# Side-chain swaps in a minibinder for a pectinesterase

Target, pectinesterase from *Rossellomorea marisflavi* (possibly a single domain): MSDQIQFTSYLEENLPKLGLGVPAVTTDTHKMYVGSNQGNLEIVNSENLQKVAGLTSSRVNIYVDSVGGSGSNDGSAARPFKTLQQAVDSIPKVINYDRFIFVKDGTYNEEVVVKSISGAAIYFQRMDGTVNADTPTGIVVKSMTFYDISGLCRIDHFEFMGEPEKTSASIRFSRTQ

Starting binder, 63 residues: MKALTLDFEGLGQSPYTEEDVERVKETIKEDAKKSGVIITDDTLKVEIDEDGNTLFIYIKPEQ

The two are predicted to dock like this:
């Protein structure tokens, strides 16, 4: 162990105005700050990030594969989700960066519901990027419903199967439910 | 069945009106055309419920 850096510490009520770029920690509230020309800025740690759901440092990619995926997977490229709803359910209610749901071609026997997500866009992107005369099929779902969504939504190469004996909407939008 | 690529930007807010219905129809037809899919009034229906709270889109594949 060569060197360690120790930040100056304070009780929250004693925290002074920090000089520009000067870090500090609080011992009672367990917060981290850096001084700025707009006052002390709180630097959110990993514990506080769970309280500010959806804040990330970049866009988030989520992967779905109806054949190779699993309900116990984490939605990464190496371990894709099995269902579209799994991917949607992994998205926090408030997001600051776009979510790209990369979907492998296949049949997803689902009525997908995207509810109460705001802040940034949600893209359902076809992972198998080629559509031609030999491979015209893409991503097949029963239906999609969007409730109280504030950002852009996009679907890429989706087909809607529906039920033969019933007239069911392919897509529903409801801002007030 | 043909696969569609659709963007749902700017579909309006509840309560939806008949103007919204017509705008949504045109948006879907334009987006489908960009993907090489021709959607007609025989294969596309857009409706709103009695209160205008929900917009329903029905897309049937051409035979």
């Amino acid at each position: 162990m060569s060197d360690q850096i120790q930040f100056t510490s304070y009780l929250e009520e004693n925290l002074p105005k920090l000089g520009l770029g000067v870090p500090a920690v609080t011992t009672d509230t367990h917060k981290m700050y850096v001084g700025s020309n707009q006052g002390n800025l709180e630097i959110v740690n990993s514990e506080n990030l769970q309280k500010v759901a959806g804040l990330t440092s970049s866009r988030v990619n989520i992967y779905v594969d109806s054949v190779g995926g699993s309900g116990s997977n984490d939605g990464s490229a190496a371990r894709p989700f099995k269902t579209l709803q799994q991917a949607v359910d992994s998205i926090p209610k408030v997001i600051n960066y776009d979510r790209f749901i990369f979907v492998k071609d296949g049949t997803y026997n689902e009525e997908v519901v995207v509810k109460s997500i705001s802040g940034a866009a949600i893209y359902f992107q076809r992972m198998d990027g080629t559509v031609n005369a030999d491979t015209p099929t893409g991503i097949v779902v029963k239906s999609m419903t969007f409730y109280d969504i504030s950002g852009l939504c996009r679907i890429d190469h989706f087909e809607f199967m529906g039920e033969p004996e019933k007239t069911s909407a392919s897509i529903r939008f409801s801002r007030t439910q | 069945m043909k696969a569609l690529t659709l963007d749902f930007e700017g579909l309006g807010q509840s309560p939806y009106t008949e103007e919204d219905v017509e705008r949504v129809k045109e948006t879907i037809k334009e987006d489908a055309k960009k993907s090489g899919v021709i959607i007609t009034d025989d294969t596309l229906k857009v409706e709103i419920d009695e209160d205008g709270n929900t917009l329903f889109i029905y897309i049937k594949p051409e035979q």

The site centred on two target strands, Cys153–Phe160 and Ser170–Ser174, and their neighbouring loops. The binder's first strand paired with the former and its third strand with the latter. Below, residues numbered above 100 are the target's, and all others are the binder's. Every structure and binding outcome was predicted by computation, not measured.

## Variant 1

Predicted affinity following p.Leu4Val/p.Asp7Pro/p.Leu55Ile/p.Ile57Asn fell far below that of the starting design. No reliable binding arrangement emerged. Asp7 had formed a salt bridge with Arg154, and Ile57 had rested against Ile171 and Phe173. Proline in a strand and polar asparagine on a hydrophobic surface were both plausible liabilities.

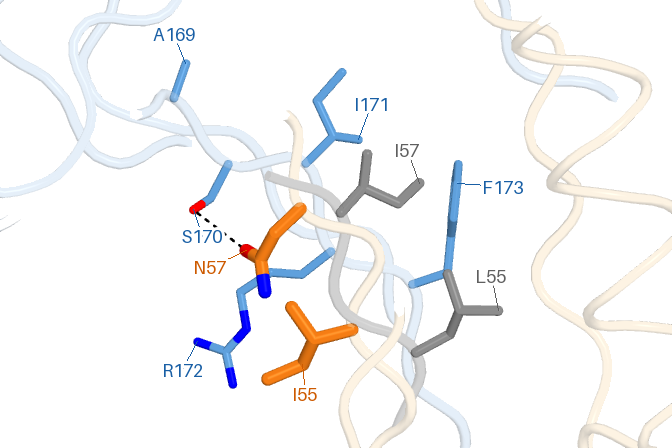
p.Ile57Asn and p.Leu55Ile beside target Ala169–Phe173, with old side chains gray, new ones orange and target residues blue. Dashes in these pictures mark polar contacts in a single prediction; the text goes by what most predictions agree on, which may be fewer bonds.

## Variant 2

The p.Phe8Gln/p.Leu11Gln/p.Ser14Tyr mutant was expected to bind less avidly than the working design, still the starting sequence. Loop residue Phe8 had covered Cys153, Ile155, Ile171 and Phe173, whereas Gln8 only grazed Leu152 and Cys153. Gln11 left Phe173 for the Asp148–Ile149 backbone, and Tyr14 lost serine's hydrogen bond to Arg175. New polar contacts apparently could not replace hydrophobic cover.

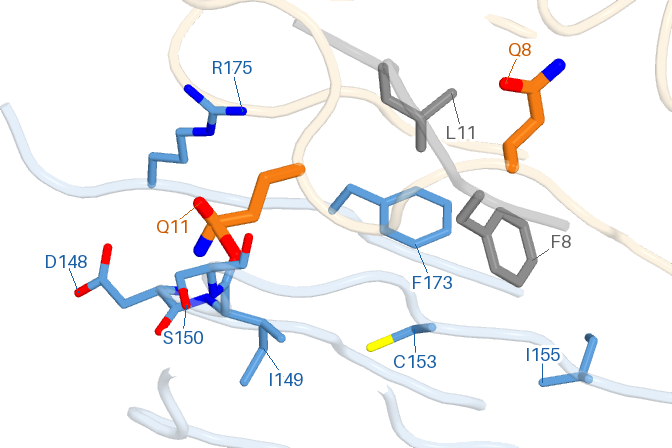
p.Phe8Gln and p.Leu11Gln near target Asp148, Ile149, Ile155 and Phe173.

## Variant 3

p.Met1Ser/p.Asn53Asp left the predicted hold on the target about as it was. Ser1 added a hydrogen bond to Glu159, and loop residue Asp53 exchanged a bond to Ser174 for backbone pairing and a salt bridge with Arg175. Competition from water may have offset these gains, and neither swap was retained.

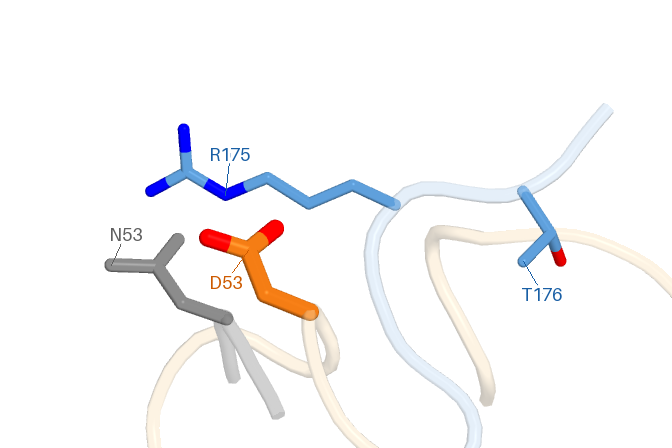
p.Asn53Asp beside target Arg175 and Thr176.

## Variant 4

Computed affinity increased following p.Phe56Ile/p.Tyr58Met, and this became the working design. Both third-strand positions touched less: Ile56 kept Ala169 but lost Arg172, and Met58 kept only Thr167 of the Thr167–Ala169 loop. Tyr16 gained a hydrogen bond to the Arg175 backbone, but the contacts did not clearly explain the improvement.

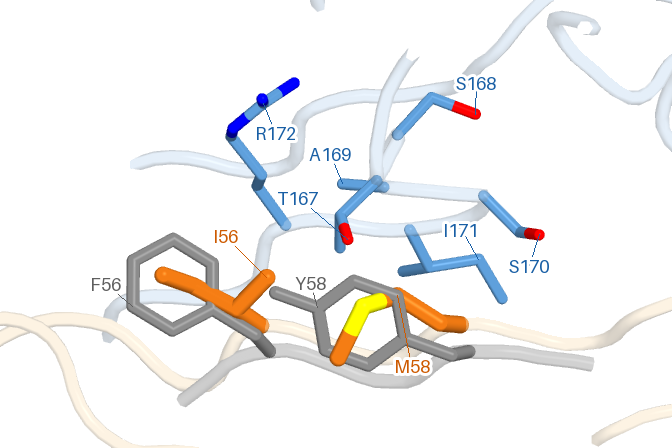
p.Tyr58Met and p.Phe56Ile along target Thr167–Arg172.

## Variant 5

The p.Met1Glu/p.Leu4Tyr/p.Thr5Asn/p.Phe8Leu mutant was predicted to bind far less avidly than the working design. Leu8 still reached Phe146 and Cys153 but, unlike the larger ring, missed Ile155, Ile171 and Phe173. Asn5 lost threonine's hydrogen bond to Asp156, while Tyr4 kept the strand pairing and Glu1 bonded to His157. The losses at positions 5 and 8 were the likeliest causes.

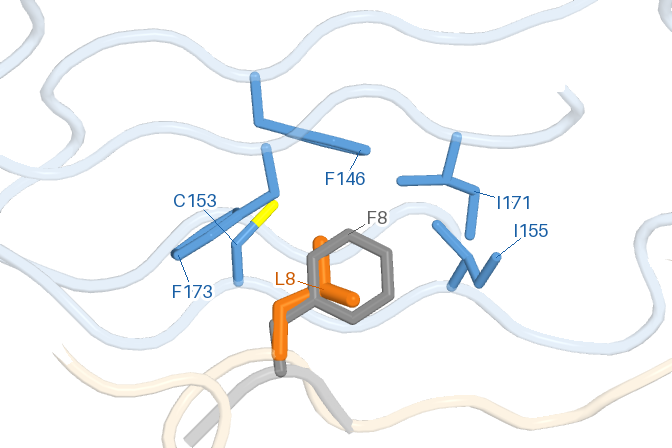
p.Phe8Leu among target Phe146, Cys153, Ile155, Ile171 and Phe173.

## Variant 6

p.Gln13Glu/p.Ser14Arg left the modelled hold much looser than the working design's. Glu13 gave up glutamine's contacts with Arg175 and Gln177. Arg14 lost serine's hydrogen bonds to the Arg175 backbone and brought a positive charge close to that residue, probably causing repulsion. Tyr16 also lost its bond there.

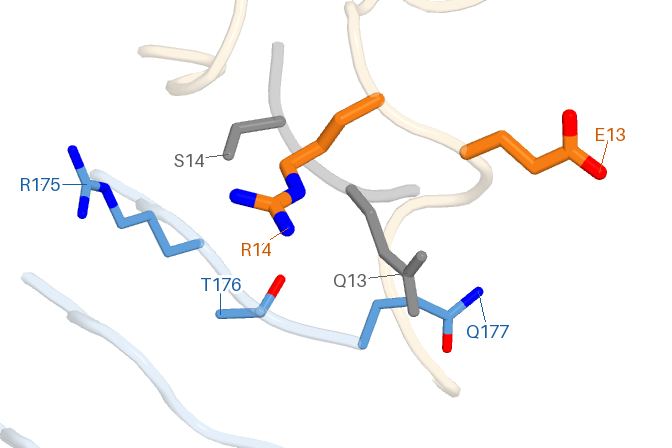
p.Ser14Arg and p.Gln13Glu facing target Arg175–Gln177.

## Variant 7

Predicted affinity was roughly maintained following p.Ala3Thr/p.Gln13Glu/p.Ile59Val, so the working design stood. Thr3 lay against His157 and Phe158 as alanine had, and Val59 kept the backbone bond to Ser170. Glu13 merely brushed Gln177. Its tolerance here pointed to Arg14 as the main problem in variant 6.

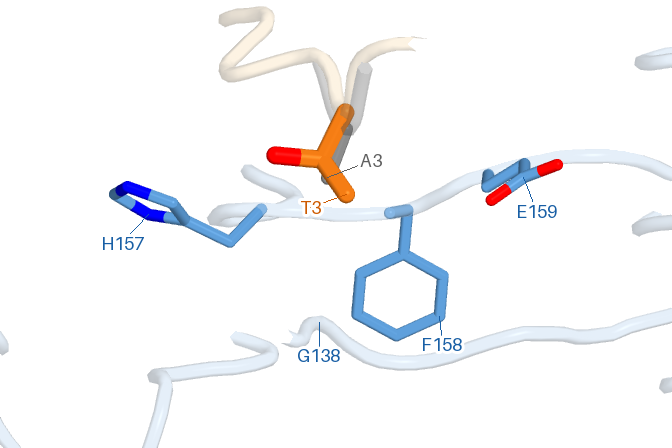
p.Ala3Thr near target His157, Phe158 and Glu159.

## Variant 8

The p.Gln13Met/p.Tyr16Leu/p.Met58Val mutant was expected to bind far less avidly than the working design. Met13 lost the bond to Gln177, and Leu16, lacking a hydroxyl, made no lasting contact. Ser14 also let go of Arg175, while the shorter Val58 only skimmed Ser168–Ser170. Weakening at both places may have contributed.

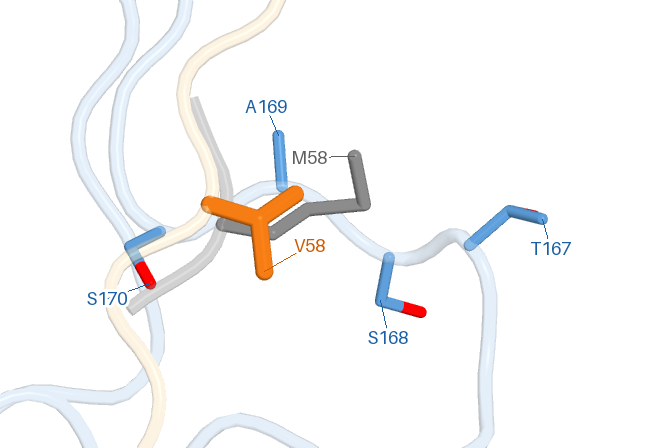
p.Met58Val beside target Thr167–Ser170.

## Variant 9

p.Ala3Leu/p.Thr5Ser/p.Asp7Gln left the predicted hold much looser than the working design's. Ser5 bonded to Arg154 instead of Asp156 and His157, Leu3 touched only His157, and Gln7 lay against Leu152 and Arg154. Leu6 and Phe8 both lost Ile155, suggesting that the first strand had shifted, perhaps for want of threonine's strand-favouring branch.

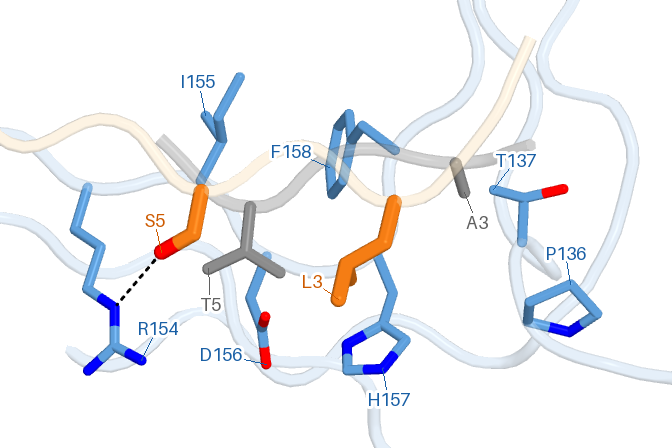
p.Ala3Leu and p.Thr5Ser along target Arg154–Phe158.

## Variant 10

Computed affinity rose above the working design's following p.Met1Ser/p.Ala3Pro/p.Leu11Met/p.Met58Phe, and all four swaps were carried forward. Ser1 hydrogen-bonded to Glu159, Pro3 kept His157 but not Phe158, and Met11 stayed on Phe173. Phe58 lay across Ser168 and Ala169 rather than Thr167. No swap could be credited alone, and Ser1 had appeared in variant 3 without net benefit.

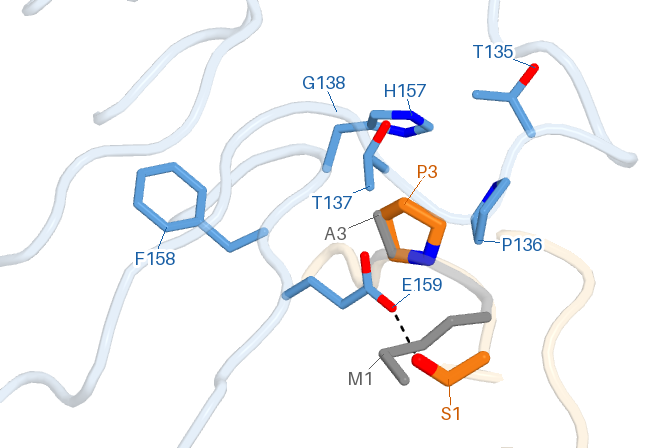
p.Ala3Pro and p.Met1Ser near target Pro136, His157 and Glu159.

## Variant 11

The p.Pro3Ile/p.Leu6Ile/p.Phe8Leu/p.Thr54Trp mutant was predicted to bind far less avidly than the new working design. The model could not place it with confidence. Losing the Phe8 ring was again suspect, although a branched Ile6 against Ile155, or a bulky Trp54 beside Arg172 and Ser174, could also have interfered.

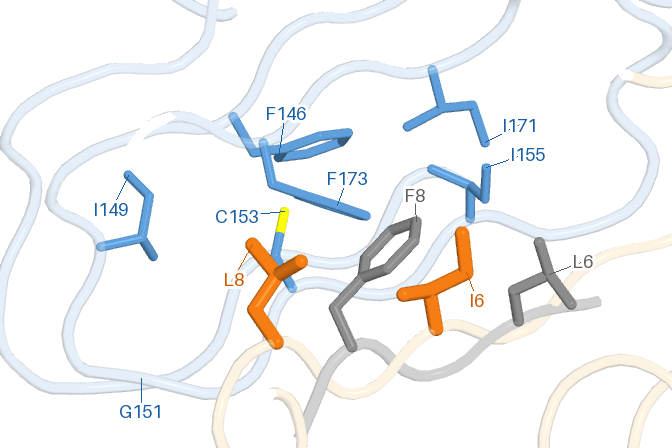
p.Phe8Leu and p.Leu6Ile near target Phe146, Ile155, Ile171 and Phe173.

## Variant 12

p.Glu9Pro/p.Leu55Ile left the modelled hold looser than the working design's. Ile55 kept its backbone pairing with Phe173 but lost leucine's side-chain contact. Pro9 scarcely reached Leu152, and Gln13 and Ser14 lost contacts with Arg175. Isoleucine's shape may have fitted less well, or proline may have distorted the loop.

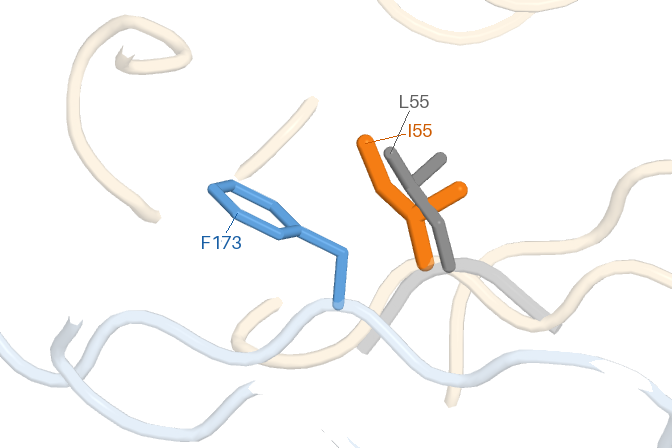
p.Leu55Ile beside target Phe173.

## Variant 13

Predicted affinity increased following p.Lys2Leu/p.Pro3Leu/p.Leu6Met, which became the working design. Where proline had touched only His157, Leu3 also reached Pro136–Gly138 and Glu159. Met6 preserved the contacts with Ile155, and Leu2 stayed marginal. Leu3's wider reach may have helped, but it depended on context, since the same residue had not achieved it in variant 9.

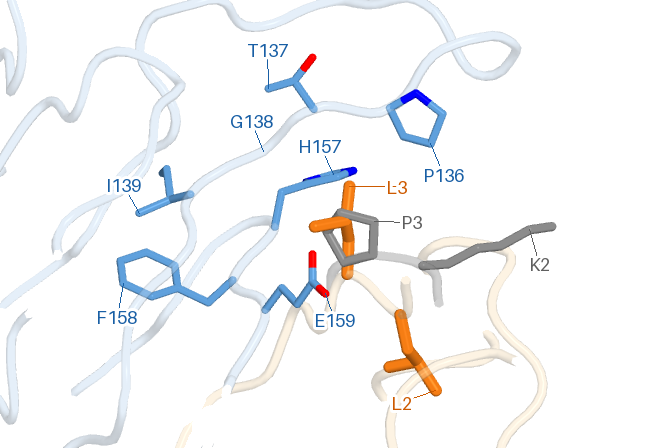
p.Pro3Leu and p.Lys2Leu near target Pro136–Ile139 and His157–Glu159.

## Variant 14

The p.Ser1Ala/p.Leu2Ile/p.Leu4Phe/p.Met11Arg mutant was expected to bind far less avidly than the working design. Ala1 lost the bond to Glu159, Ile2 changed little, and Phe4 gained Phe160. Arg11 abandoned Phe173 for a salt bridge with Asp148 and nearby hydrogen bonds. As in variant 2, a polar residue here seemed a poor exchange for covering Phe173.

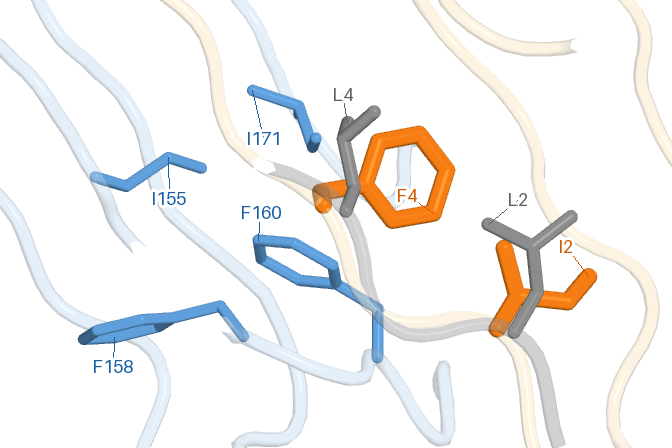
p.Leu4Phe and p.Leu2Ile near target Phe158 and Phe160.

## Variant 15

p.Met6Leu/p.Met11Leu left the predicted hold much looser than the working design's. The restored leucines met Ile155 and Phe173 just as the methionines had, so the contacts did not explain the drop. Methionine's flexible, unbranched chain may have fitted better at one or both positions.

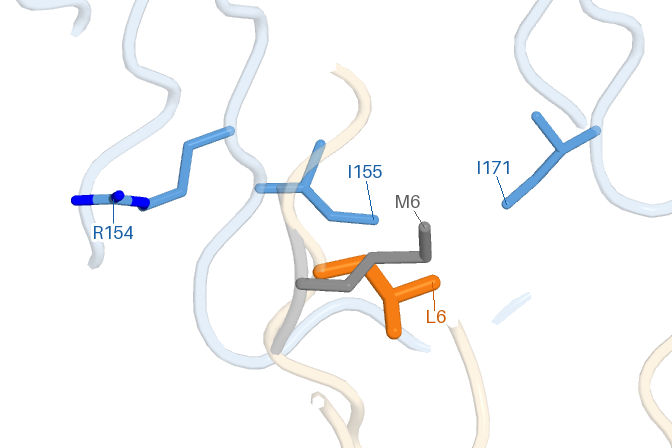
p.Met6Leu beside target Arg154, Ile155 and Ile171.

## Variant 16

Computed affinity fell far below the working design's following p.Phe8Glu/p.Phe58Met. Glu8 formed a salt bridge with Arg175 and still touched Phe173, but stopped covering Phe146, Cys153, Ile155 and Ile171. Met58 made only glancing contact with Ser168 and Ala169. Methionine had served there in variant 4, making a charge on the hydrophobic patch the stronger suspect.

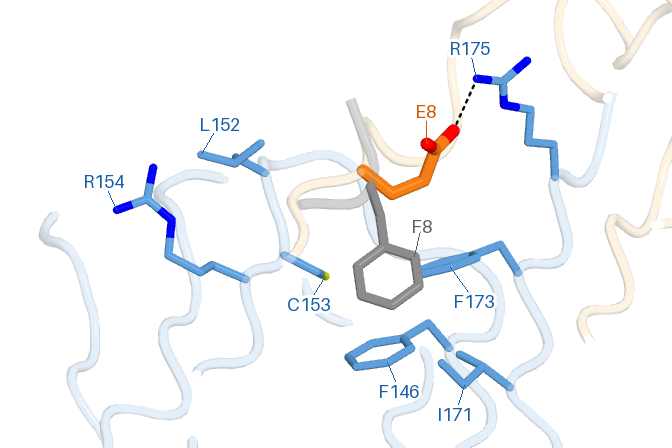
p.Phe8Glu near target Phe146, Ile171, Phe173 and Arg175.

## Variant 17

The p.Leu4Phe/p.Met6Tyr/p.Glu9Met/p.Phe58Leu mutant was predicted to bind far less avidly than the working design. Phe4 reached Ile155, Phe160 and Ile171, and Met9 settled on Leu152. However, Tyr6 lost side-chain contact with Ile155, and Leu58 kept only Ala169. Two added rings may have crowded the first strand.

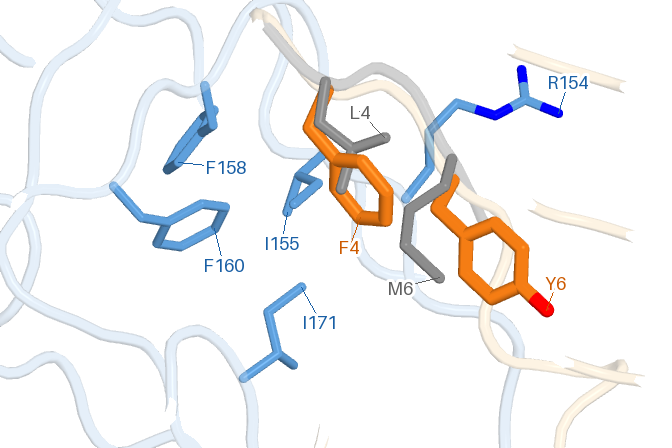
p.Leu4Phe and p.Met6Tyr near target Ile155, Phe160 and Ile171.

## The best design and what the target wants

Variant 13 was the best overall, with a confidently modelled interface and predicted binding far stronger than the starting design's. It combined the swaps of variants 4, 10 and 13, ending with Ser1, Leu2, Leu3, Met6, Met11, Ile56 and Phe58.

Final sequence: SLLLTMDFEGMGQSPYTEEDVERVKETIKEDAKKSGVIITDDTLKVEIDEDGNTLIIFIKPEQ

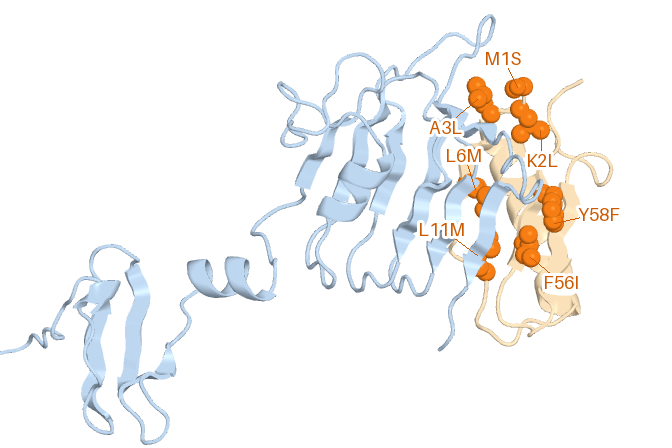
The final complex, with the target pale blue, the binder pale orange and side chains that differ from the start as orange spheres.

The predictions favoured a binder that paired with both target strands, through positions 4, 6 and 8 on one side and 55 and 57 on the other, and covered the hydrophobic patch between them. Phenylalanine suited position 8, spanning Phe146, Cys153, Ile155, Ile171 and Phe173. Methionines at 6 and 11 were preferred as a pair, supported by Leu55 on Phe173 and Ile57 on Ile171.

Around this patch, the predictions favoured Thr5 bonding to Asp156 and His157, and Ser14 and Tyr16 bonding to the Arg175 backbone. Leu3 by Pro136–Gly138 and Phe58 on Ser168–Ala169 added nonpolar cover.

Swaps always came in groups, so individual verdicts remained inferences. The predictions argued against smaller or polar residues at 8, polar residues at 11, aromatic rings at 4 or 6, and a positive charge at 14. New salt bridges did not appear to repay lost hydrophobic contact.